# Nanobody design against the bacterial XisI protein

The target is XisI, a bacterial protein.

Target sequence: MEEVSRLRNIIEKVLREHAEFYRAANAQHSDENMVEVVFDREGDHYVLFNIAWEGYQRTHYTVVHLDIIGGKIWIQKDSTEEGVATDLEKYGVPKDKIVLAFKSPALRKYTEYAAA

Starting nanobody, numbered sequentially: QVQLQESGGGLVQSGGSLRLSCAASRNILILKRVGWYRQAPGNQRELVASIRISGKTNYVDSVKGRFTISRDIAENTVYLQMNSLNPEDTAVYYCKGTRYENGDAYDYWGKGTQVTVSS

A model of the two together, with the target as the first chain:
């Protein structure tokens, strides 16, 4: 309970830091380009996404999607260069509390992170 | 699918300047890193300059102070301003963008633009 609450706070901090970073990179742009977060603390779903128009082409792009499942952080999608797992570890989340969910269950055992 | 197209190459006298453009067909911000590379005949392709989504830039020593990489996000374009050109800068210049997804890197290359510096 207090441990899960701490994981929630870390996730939100990490995703807000990324959002601020991408917004700064996007600061000179039209209202048609946004970087936003959606935090669902009740369901433990945390998303950072980018929306843009490029002439006639639409971008709707999930940058990071994290869930808390069974007291662990499940990385469902990660489009960052350095990997969001590294950011989580920096804030004290141990590797055995991180699941690389974008890898098939059979392949997770070959990582340094939890399989489930 | 991201497509990259370079322009701005050509023939220039030593000491001159050129500005290369790399236009992306999609939102440039999904390319977390964009770089300019060059390849002279008989050589391997080498990095010249890169810009990360943060705006952080990196240059090889041979071009520091002469070349500037920059980005216009509204135009989905990355530029390479090349000043004080010398014959050793003669090469085909390529733009590469890199998208990352779930631990994998996906590279997208342009077709290249020729830069020729006469003495």
């Amino acid at each position: 309970m207090e441990e899960v609450s701490r994981l929630r706070n870390i996730i939100e901090k990490v995703l807000r830091e990324h959002a601020e970073f991408y917004r700064a990179a996007n600061a000179q742009h039209s209202d048609e380009n946004m970087v936003e977060v959606v935090f669902d603390r009740e369901g433990d779903h945390y998303v950072l996404f980018n929306i843009a128009w490029e002439g006639y082409q639409r971008t709707h792009y999930t940058v990071v999607h994290l869930d808390i499942i069974g007291g662990k952080i499940w990385i469902q999608k990660d489009s960052t260069e350095e990997g969001v797992a590294t950011d989580l570890e920096k804030y004290g989340v141990p590797k055995d509390k991180i699941v690389l969910a974008f890898k098939s269950p059979a392949l997770r055992k070959y990582t340094e992170y939890a399989a489930a | 699918q991201v497509q990259l197209q370079e322009s701005g190459g050509g023939l220039v006298q030593s000491g001159g300047s050129l500005r290369l453009s790399c236009a992306a067909s999609r939102n440039i911000l999904i390319l977390k890193r964009v770089g300019w590379y060059r390849q002279a005949p008989g050589n391997q392709r080498e990095l010249v300059a890169s810009i990360r989504i943060s705006g952080k830039t990196n240059y090889v020593d041979s071009v520091k102070g002469r070349f500037t990489i920059s980005r216009d996000i509204a135009e989905n374009t990355v530029y390479l301003q090349m000043n004080s050109l010398n014959p050793e800068d003669t090469a085909v210049y390529y733009c590469k963008g890199t998208r990352y997804e779930n631990g994998d890197a996906y590279d997208y290359w342009g077709k290249g633009t020729q830069v020729t510096v006469s003495s």

All structures and binding outcomes here come from computational prediction rather than measurement.

## Round 1: N27Y/N102L

The binder's N27, in CDR1, hydrogen-bonds to target N50 and, through a backbone bond, to E54. Its N102, in CDR3, pairs backbone to backbone with target D78 and rests against F102. Were the binder to take on N27Y/N102L, the predicted result would be a large loss of binding.

No reliable pose emerges. Removing two small polar side chains from hydrogen-bonded sites may be the cause, but their effects cannot be separated.

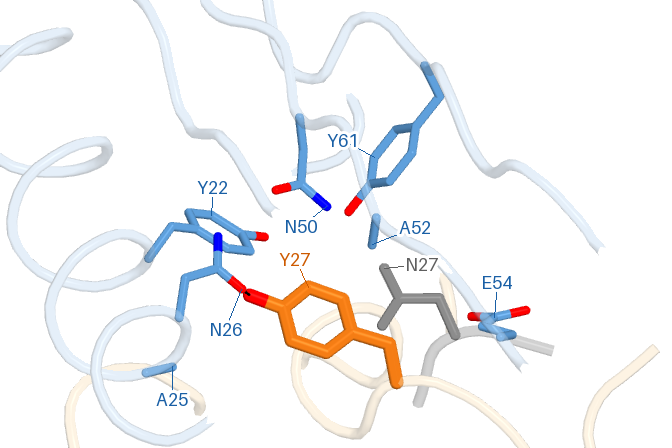
N27Y near target N50, E54 and Y61, with the old side chain gray, the new one orange and target residues blue. Each close-up shows one of several predicted models, with close polar atoms joined by dashes; some don't hold up in repeat predictions, and the text doesn't count them.

## Round 2: R26S/Y100S

Binder R26, in CDR1, forms a salt bridge with target E54, while Y100, in CDR3, lies against target E81 and hydrogen-bonds to it. If the binder undergoes R26S/Y100S, the complex is expected to form less readily.

The model again settles on no dependable arrangement. Serine offers neither arginine's charge nor tyrosine's broad surface, so both contacts probably suffer. The starting design remains the baseline.

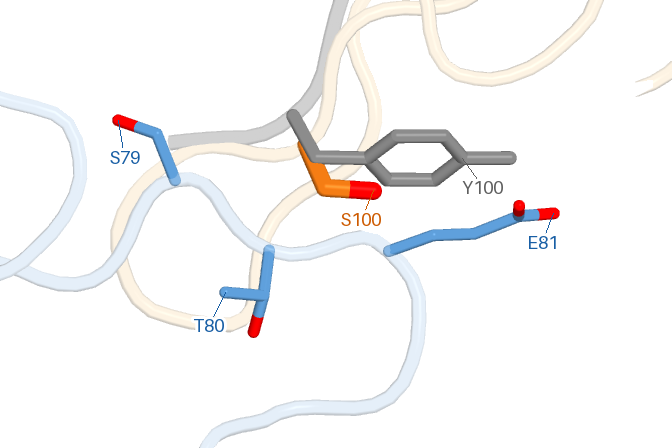
Y100S beside target S79, T80 and E81.

## Round 3: K32N

Binder K32, in CDR1, leans on Y22 in a target helix. Following K32N, predicted binding is enhanced, and this design becomes the baseline.

N32 hydrogen-bonds to the backbone of target S79. A compact, neutral amide seems to suit this spot beside the target loop better than a long, flexible lysine.

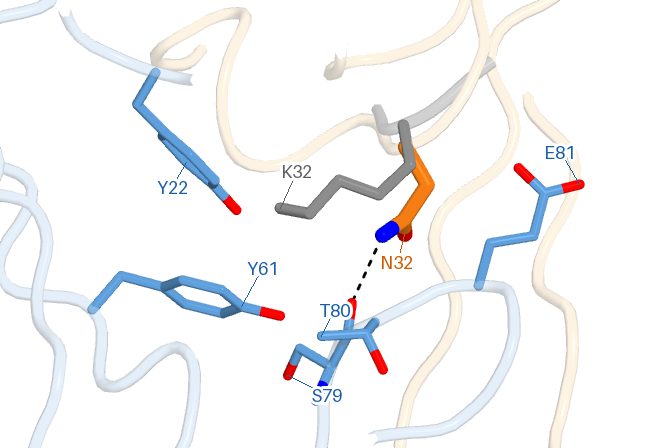
K32N among target Y22, Y61, S79 and E81.

## Round 4: L29A

Binder L29, in CDR1, touches target Y22. L29A has essentially no effect on predicted binding and is not kept.

A29 makes a backbone hydrogen bond to target E54, and the binder's framework N76 also comes against E54. These gains may offset the lost leucine contact.

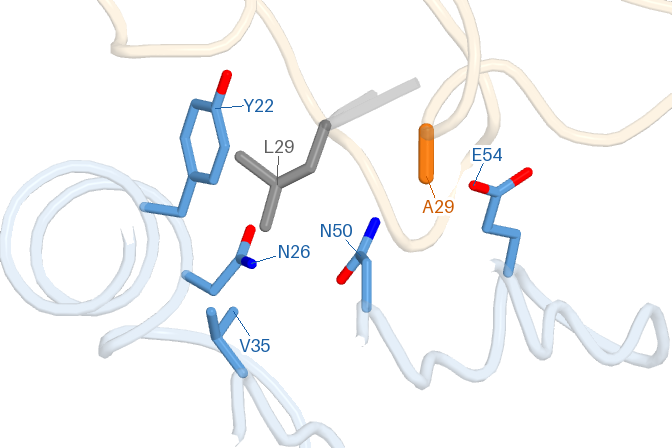
L29A near target Y22, N26 and E54.

## Round 5: Y100L/N102H

In the baseline's CDR3, Y100 covers target E81, and N102 engages target D78 and F102. Were the binder to take on Y100L/N102H, a large loss of binding would be expected.

The pose is too uncertain for contacts to be read. Changing two CDR3 contact residues together may unsettle the loop's pairing with the target backbone.

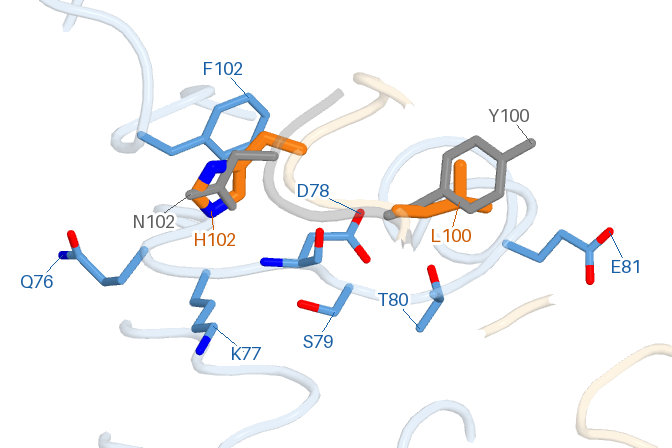
Y100L/N102H near target D78, E81 and F102.

## Round 6: R26M/N102E

Binder R26 pairs with the charge of target E54, and N102 bonds to the backbone of target D78. If the binder undergoes R26M/N102E, the modelled complex forms less readily.

E102 preserves the contacts with target D78 and F102, but M26 only grazes target E54, R58 and T59, and binder N27 loses its backbone bond to E54. Binder E101 trades target K77 for hydrogen bonds to Y61 and S79. The missing salt bridge is a plausible cause, though neither replacement is tested alone.

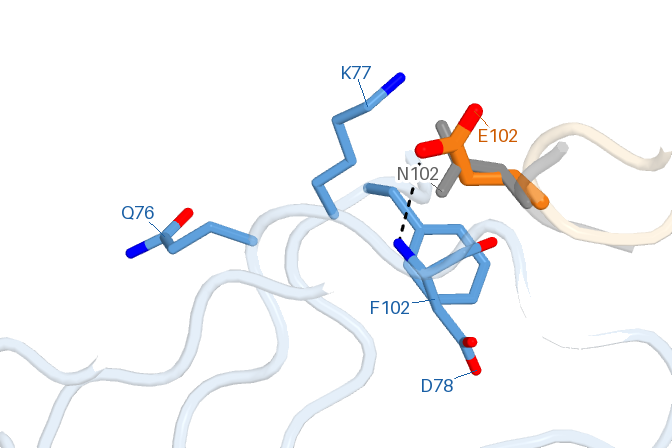
N102E beside target K77, D78 and F102.

## Round 7: N32Y

Binder N32 hydrogen-bonds to the backbone of target S79. Following N32Y, computed binding is reduced.

Y32 lies against target Y22, T80 and E81 but gives up the hydrogen bond. The added surface apparently does not make up for a small, well-placed polar group.

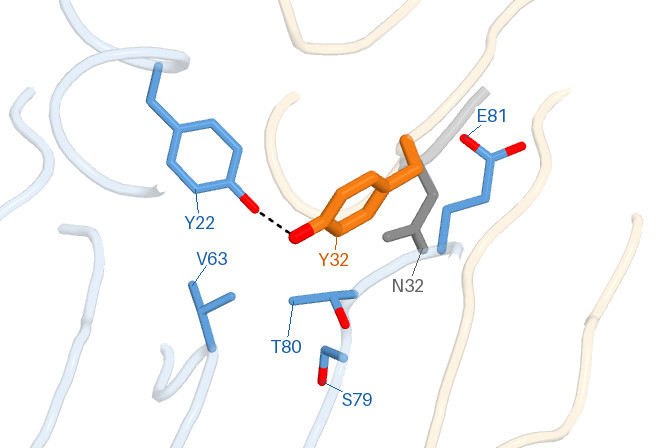
N32Y among target Y22, S79, T80 and E81.

## Round 8: R26Y/N102Q

Binder R26 bridges to target E54, while N102 holds CDR3 against target D78 and F102. R26Y/N102Q greatly weakens predicted binding.

No trustworthy pose results. Tyrosine cannot form the salt bridge and glutamine extends the amide by one carbon, but which matters more is unresolved.

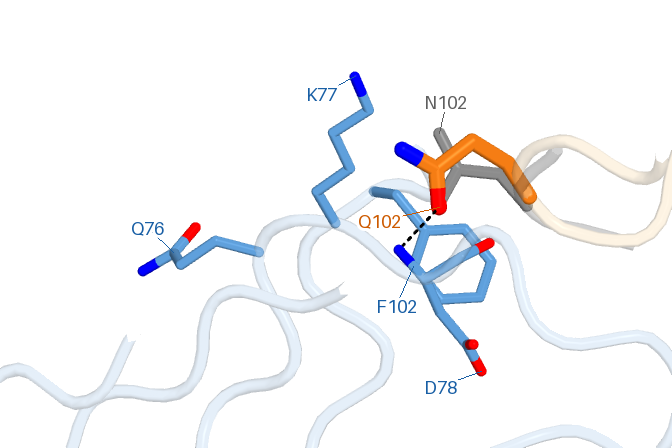
N102Q near target K77, D78 and F102.

## Round 9: I30R/S54I

Binder I30, in CDR1, rests on target Y61, and S54, in CDR2, only brushes target A25. Were the binder to take on I30R/S54I, the predicted result would be improved binding. Both replacements enter the baseline.

R30 adds a second salt bridge to target E54, and binder I54 sits against target F21. The binder's framework R71 also bonds to the backbone of target A25. Each replacement matches its surroundings, a cation by an acid and a hydrocarbon by an aromatic ring, so either or both may contribute.

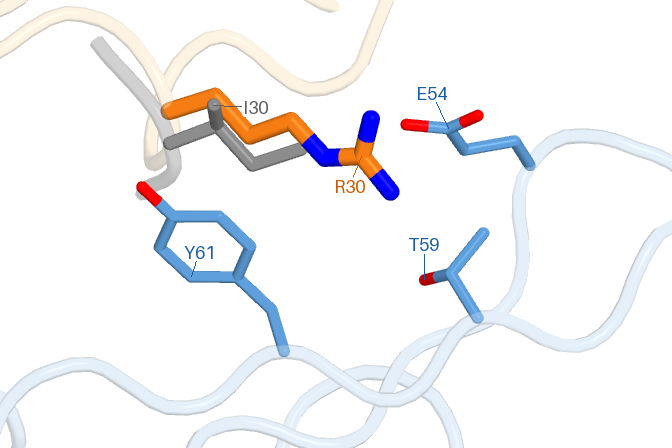
I30R near target E54, T59 and Y61.

## Round 10: R26D/Y100W

Binder R26 forms a salt bridge with target E54, and Y100 lies over target E81. If the binder undergoes R26D/Y100W, the complex is predicted to form less readily.

W100 keeps the E81 contact, and binder E101 gains a salt bridge to target K77. D26, however, puts a negative charge close to target E54, and that repulsion is the likelier problem.

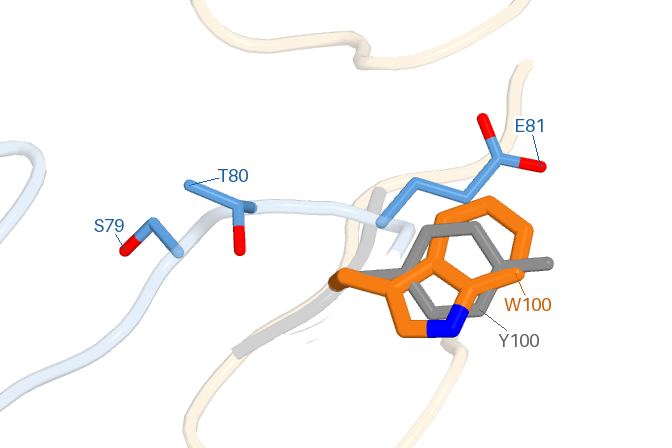
Y100W beside target S79, T80 and E81.

## Round 11: R26S/N32D

Binder R26 and N32 tie CDR1 to target E54 and the S79 backbone, respectively. Following R26S/N32D, modelled binding is sharply reduced.

Both new residues barely reach the target, and the binder shifts. Its framework loses contacts with target A25 and N26, although Y100 gains a hydrogen bond to target E81. Aspartate lacks asparagine's side-chain donor and brings negative charge near E81, which probably compounds the lost salt bridge.

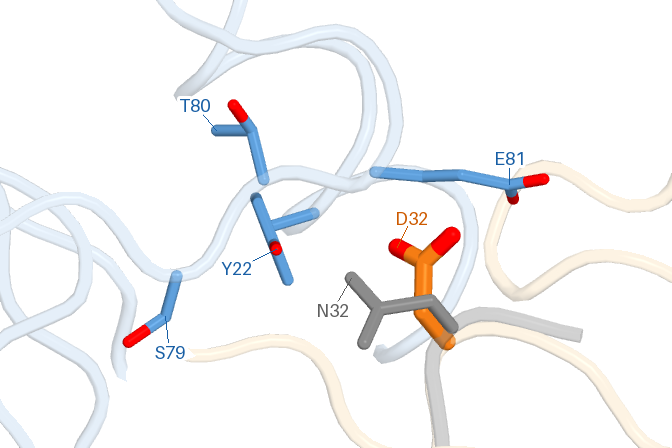
N32D near target Y22, S79 and E81.

## Round 12: N32G/Y100P

Binder N32 bonds to the backbone of target S79, and Y100 contacts target E81. N32G/Y100P weakens predicted binding.

G32 makes no lasting contact, while P100 touches target S79, T80 and E81, and binder R52 also meets E81. The lost hydrogen bond may account for the decline, as may proline's constraint on the CDR3 backbone.

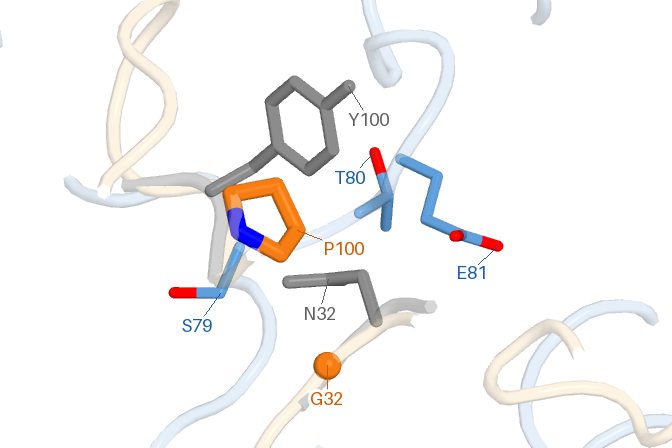
N32G/Y100P near target S79, T80 and E81.

## Round 13: I53V/Y100W

Binder I53, in CDR2, sits against target Y22, and Y100 against target E81. Were the binder to take on I53V/Y100W, improved binding would be expected. The pair joins the baseline.

V53 and W100 keep the same partners, and binder R71 loses its bond to target A25, so the contacts do not explain the gain. A closer fit of the smaller valine or the broader indole is possible. The result does suggest that R26D was the liability in round 10.

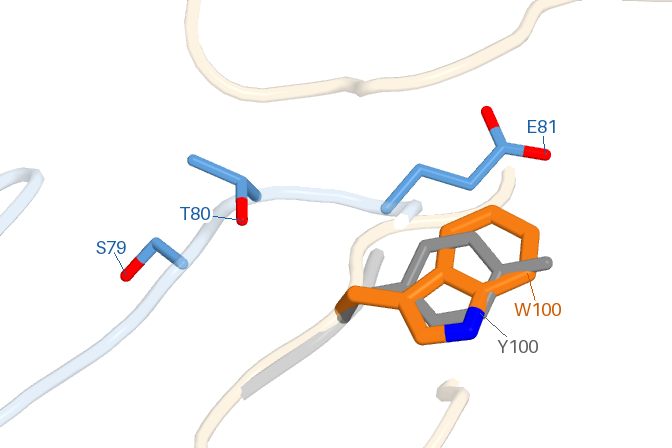
Y100W next to target S79, T80 and E81.

## Round 14: N32R/I54F

Binder N32 bonds to the target's S79 backbone and touches E81, while I54 meets target F21. If the binder undergoes N32R/I54F, the computed complex forms far less readily.

R32 retains the S79 bond but not the E81 contact, and F54 spreads over target H18, F21 and Y22. Binder L29 reaches target Y22, and binder N27 loses a hydrogen bond to target N33. Two larger side chains may crowd the interface, though the contacts alone do not account for so large a drop.

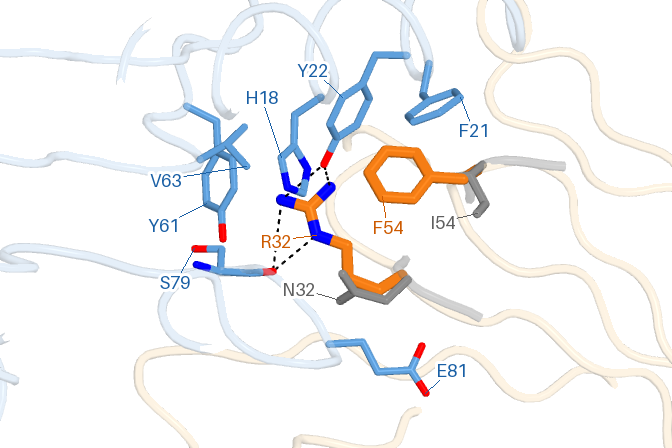
N32R/I54F among target H18, F21, Y22, S79 and E81.

## Round 15: R33H/R52A

Binder R33, in CDR1, and R52, in CDR2, form salt bridges with target E81 and E82, respectively. Following R33H/R52A, predicted binding is greatly reduced.

H33 manages a hydrogen bond to E81, A52 has no stable partner, and binder L29 picks up target N26. The acidic target loop loses both counter-charges, which likely explains the result.

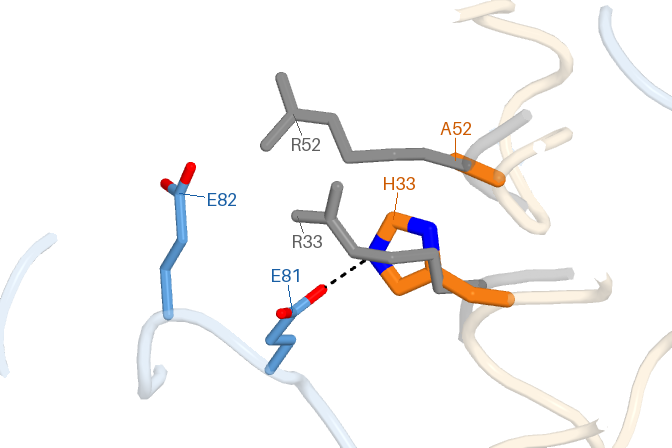
R33H/R52A beside target E81 and E82.

## Round 16: R33Y/N102Q

Binder R33 pairs with target E81, and N102 engages target D78 and F102. R33Y/N102Q severely weakens modelled binding.

Q102 keeps those contacts and adds target K77, and binder E101 bonds to target Y61 and S79. Y33 makes no consistent contact, and binder R52 switches from target E82 to E81. One arginine apparently cannot serve both acids, although Q102 may share the cost.

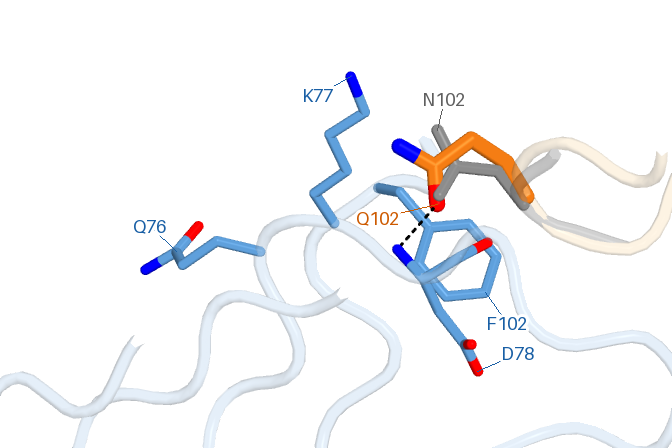
N102Q beside target K77, D78 and F102.

## Round 17: L29Q/V53Y

Binder L29 now rests on target N33, and V53 on target Y22. Were the binder to take on L29Q/V53Y, the predicted result would be a loss of binding.

Q29 touches target Y22 and N26, while Y53 keeps Y22 and hydrogen-bonds to target H18. Binder E101 gains a salt bridge to target K77, but binder N27 loses its bond to target N33. That bond also disappears in round 14, so bulk against the helix may displace CDR1.

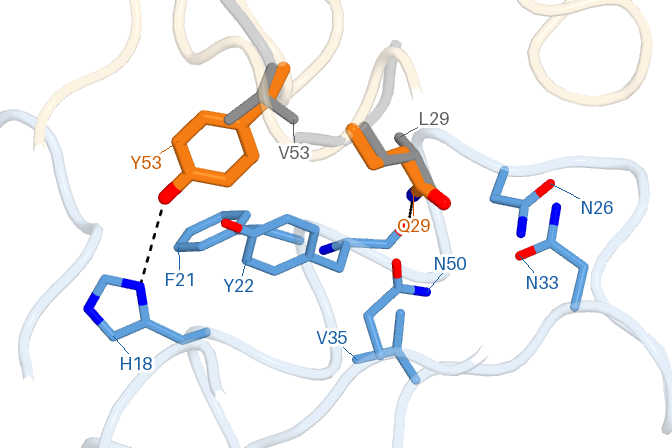
L29Q/V53Y among target H18, Y22, N26 and N33.

## What the predictions favor

The best design is the round 13 baseline, carrying I30R/K32N/I53V/S54I/Y100W. It is predicted to bind far better than the starting nanobody, with moderate confidence in the modelled interface.

Final sequence: QVQLQESGGGLVQSGGSLRLSCAASRNILRLNRVGWYRQAPGNQRELVASIRVIGKTNYVDSVKGRFTISRDIAENTVYLQMNSLNPEDTAVYYCKGTRWENGDAYDYWGKGTQVTVSS

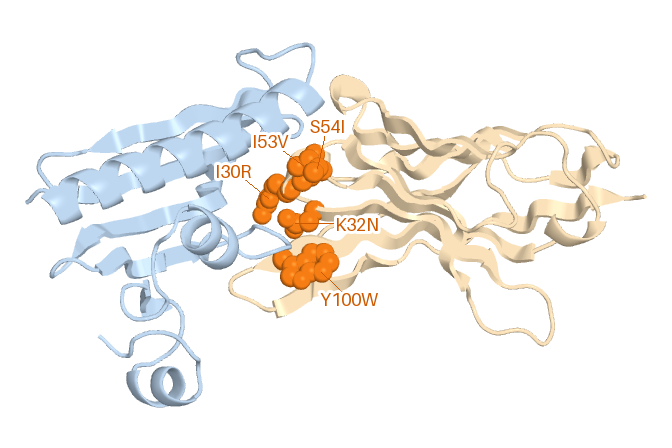
The final complex, with the target pale blue, the binder pale orange and side chains that differ from the start as orange spheres.

The predictions favor positive charge opposite the target's acids: binder R26 and R30 at E54, R33 at E81 and R52 at E82. Every design that removes one of these arginines fares worse, though each carries a second replacement.

The clearest single-residue preference is binder N32, a small neutral donor to the target's S79 backbone, which outperforms both lysine and tyrosine. Binder N27, bonding to target N33, N50 and E54, and binder N102, pairing with target D78, also appear worth keeping as asparagines.

Against target Y22 and F21, the models favor modest aliphatic side chains, V53 and I54. Over target E81 they favor an aromatic residue at binder position 100, while binder position 29 tolerates alanine.

The predictions argue against acidic residues at binder positions 26 and 32, aromatic bulk at 32, 53 and 54, and trading a salt bridge or the S79 hydrogen bond for more contact surface.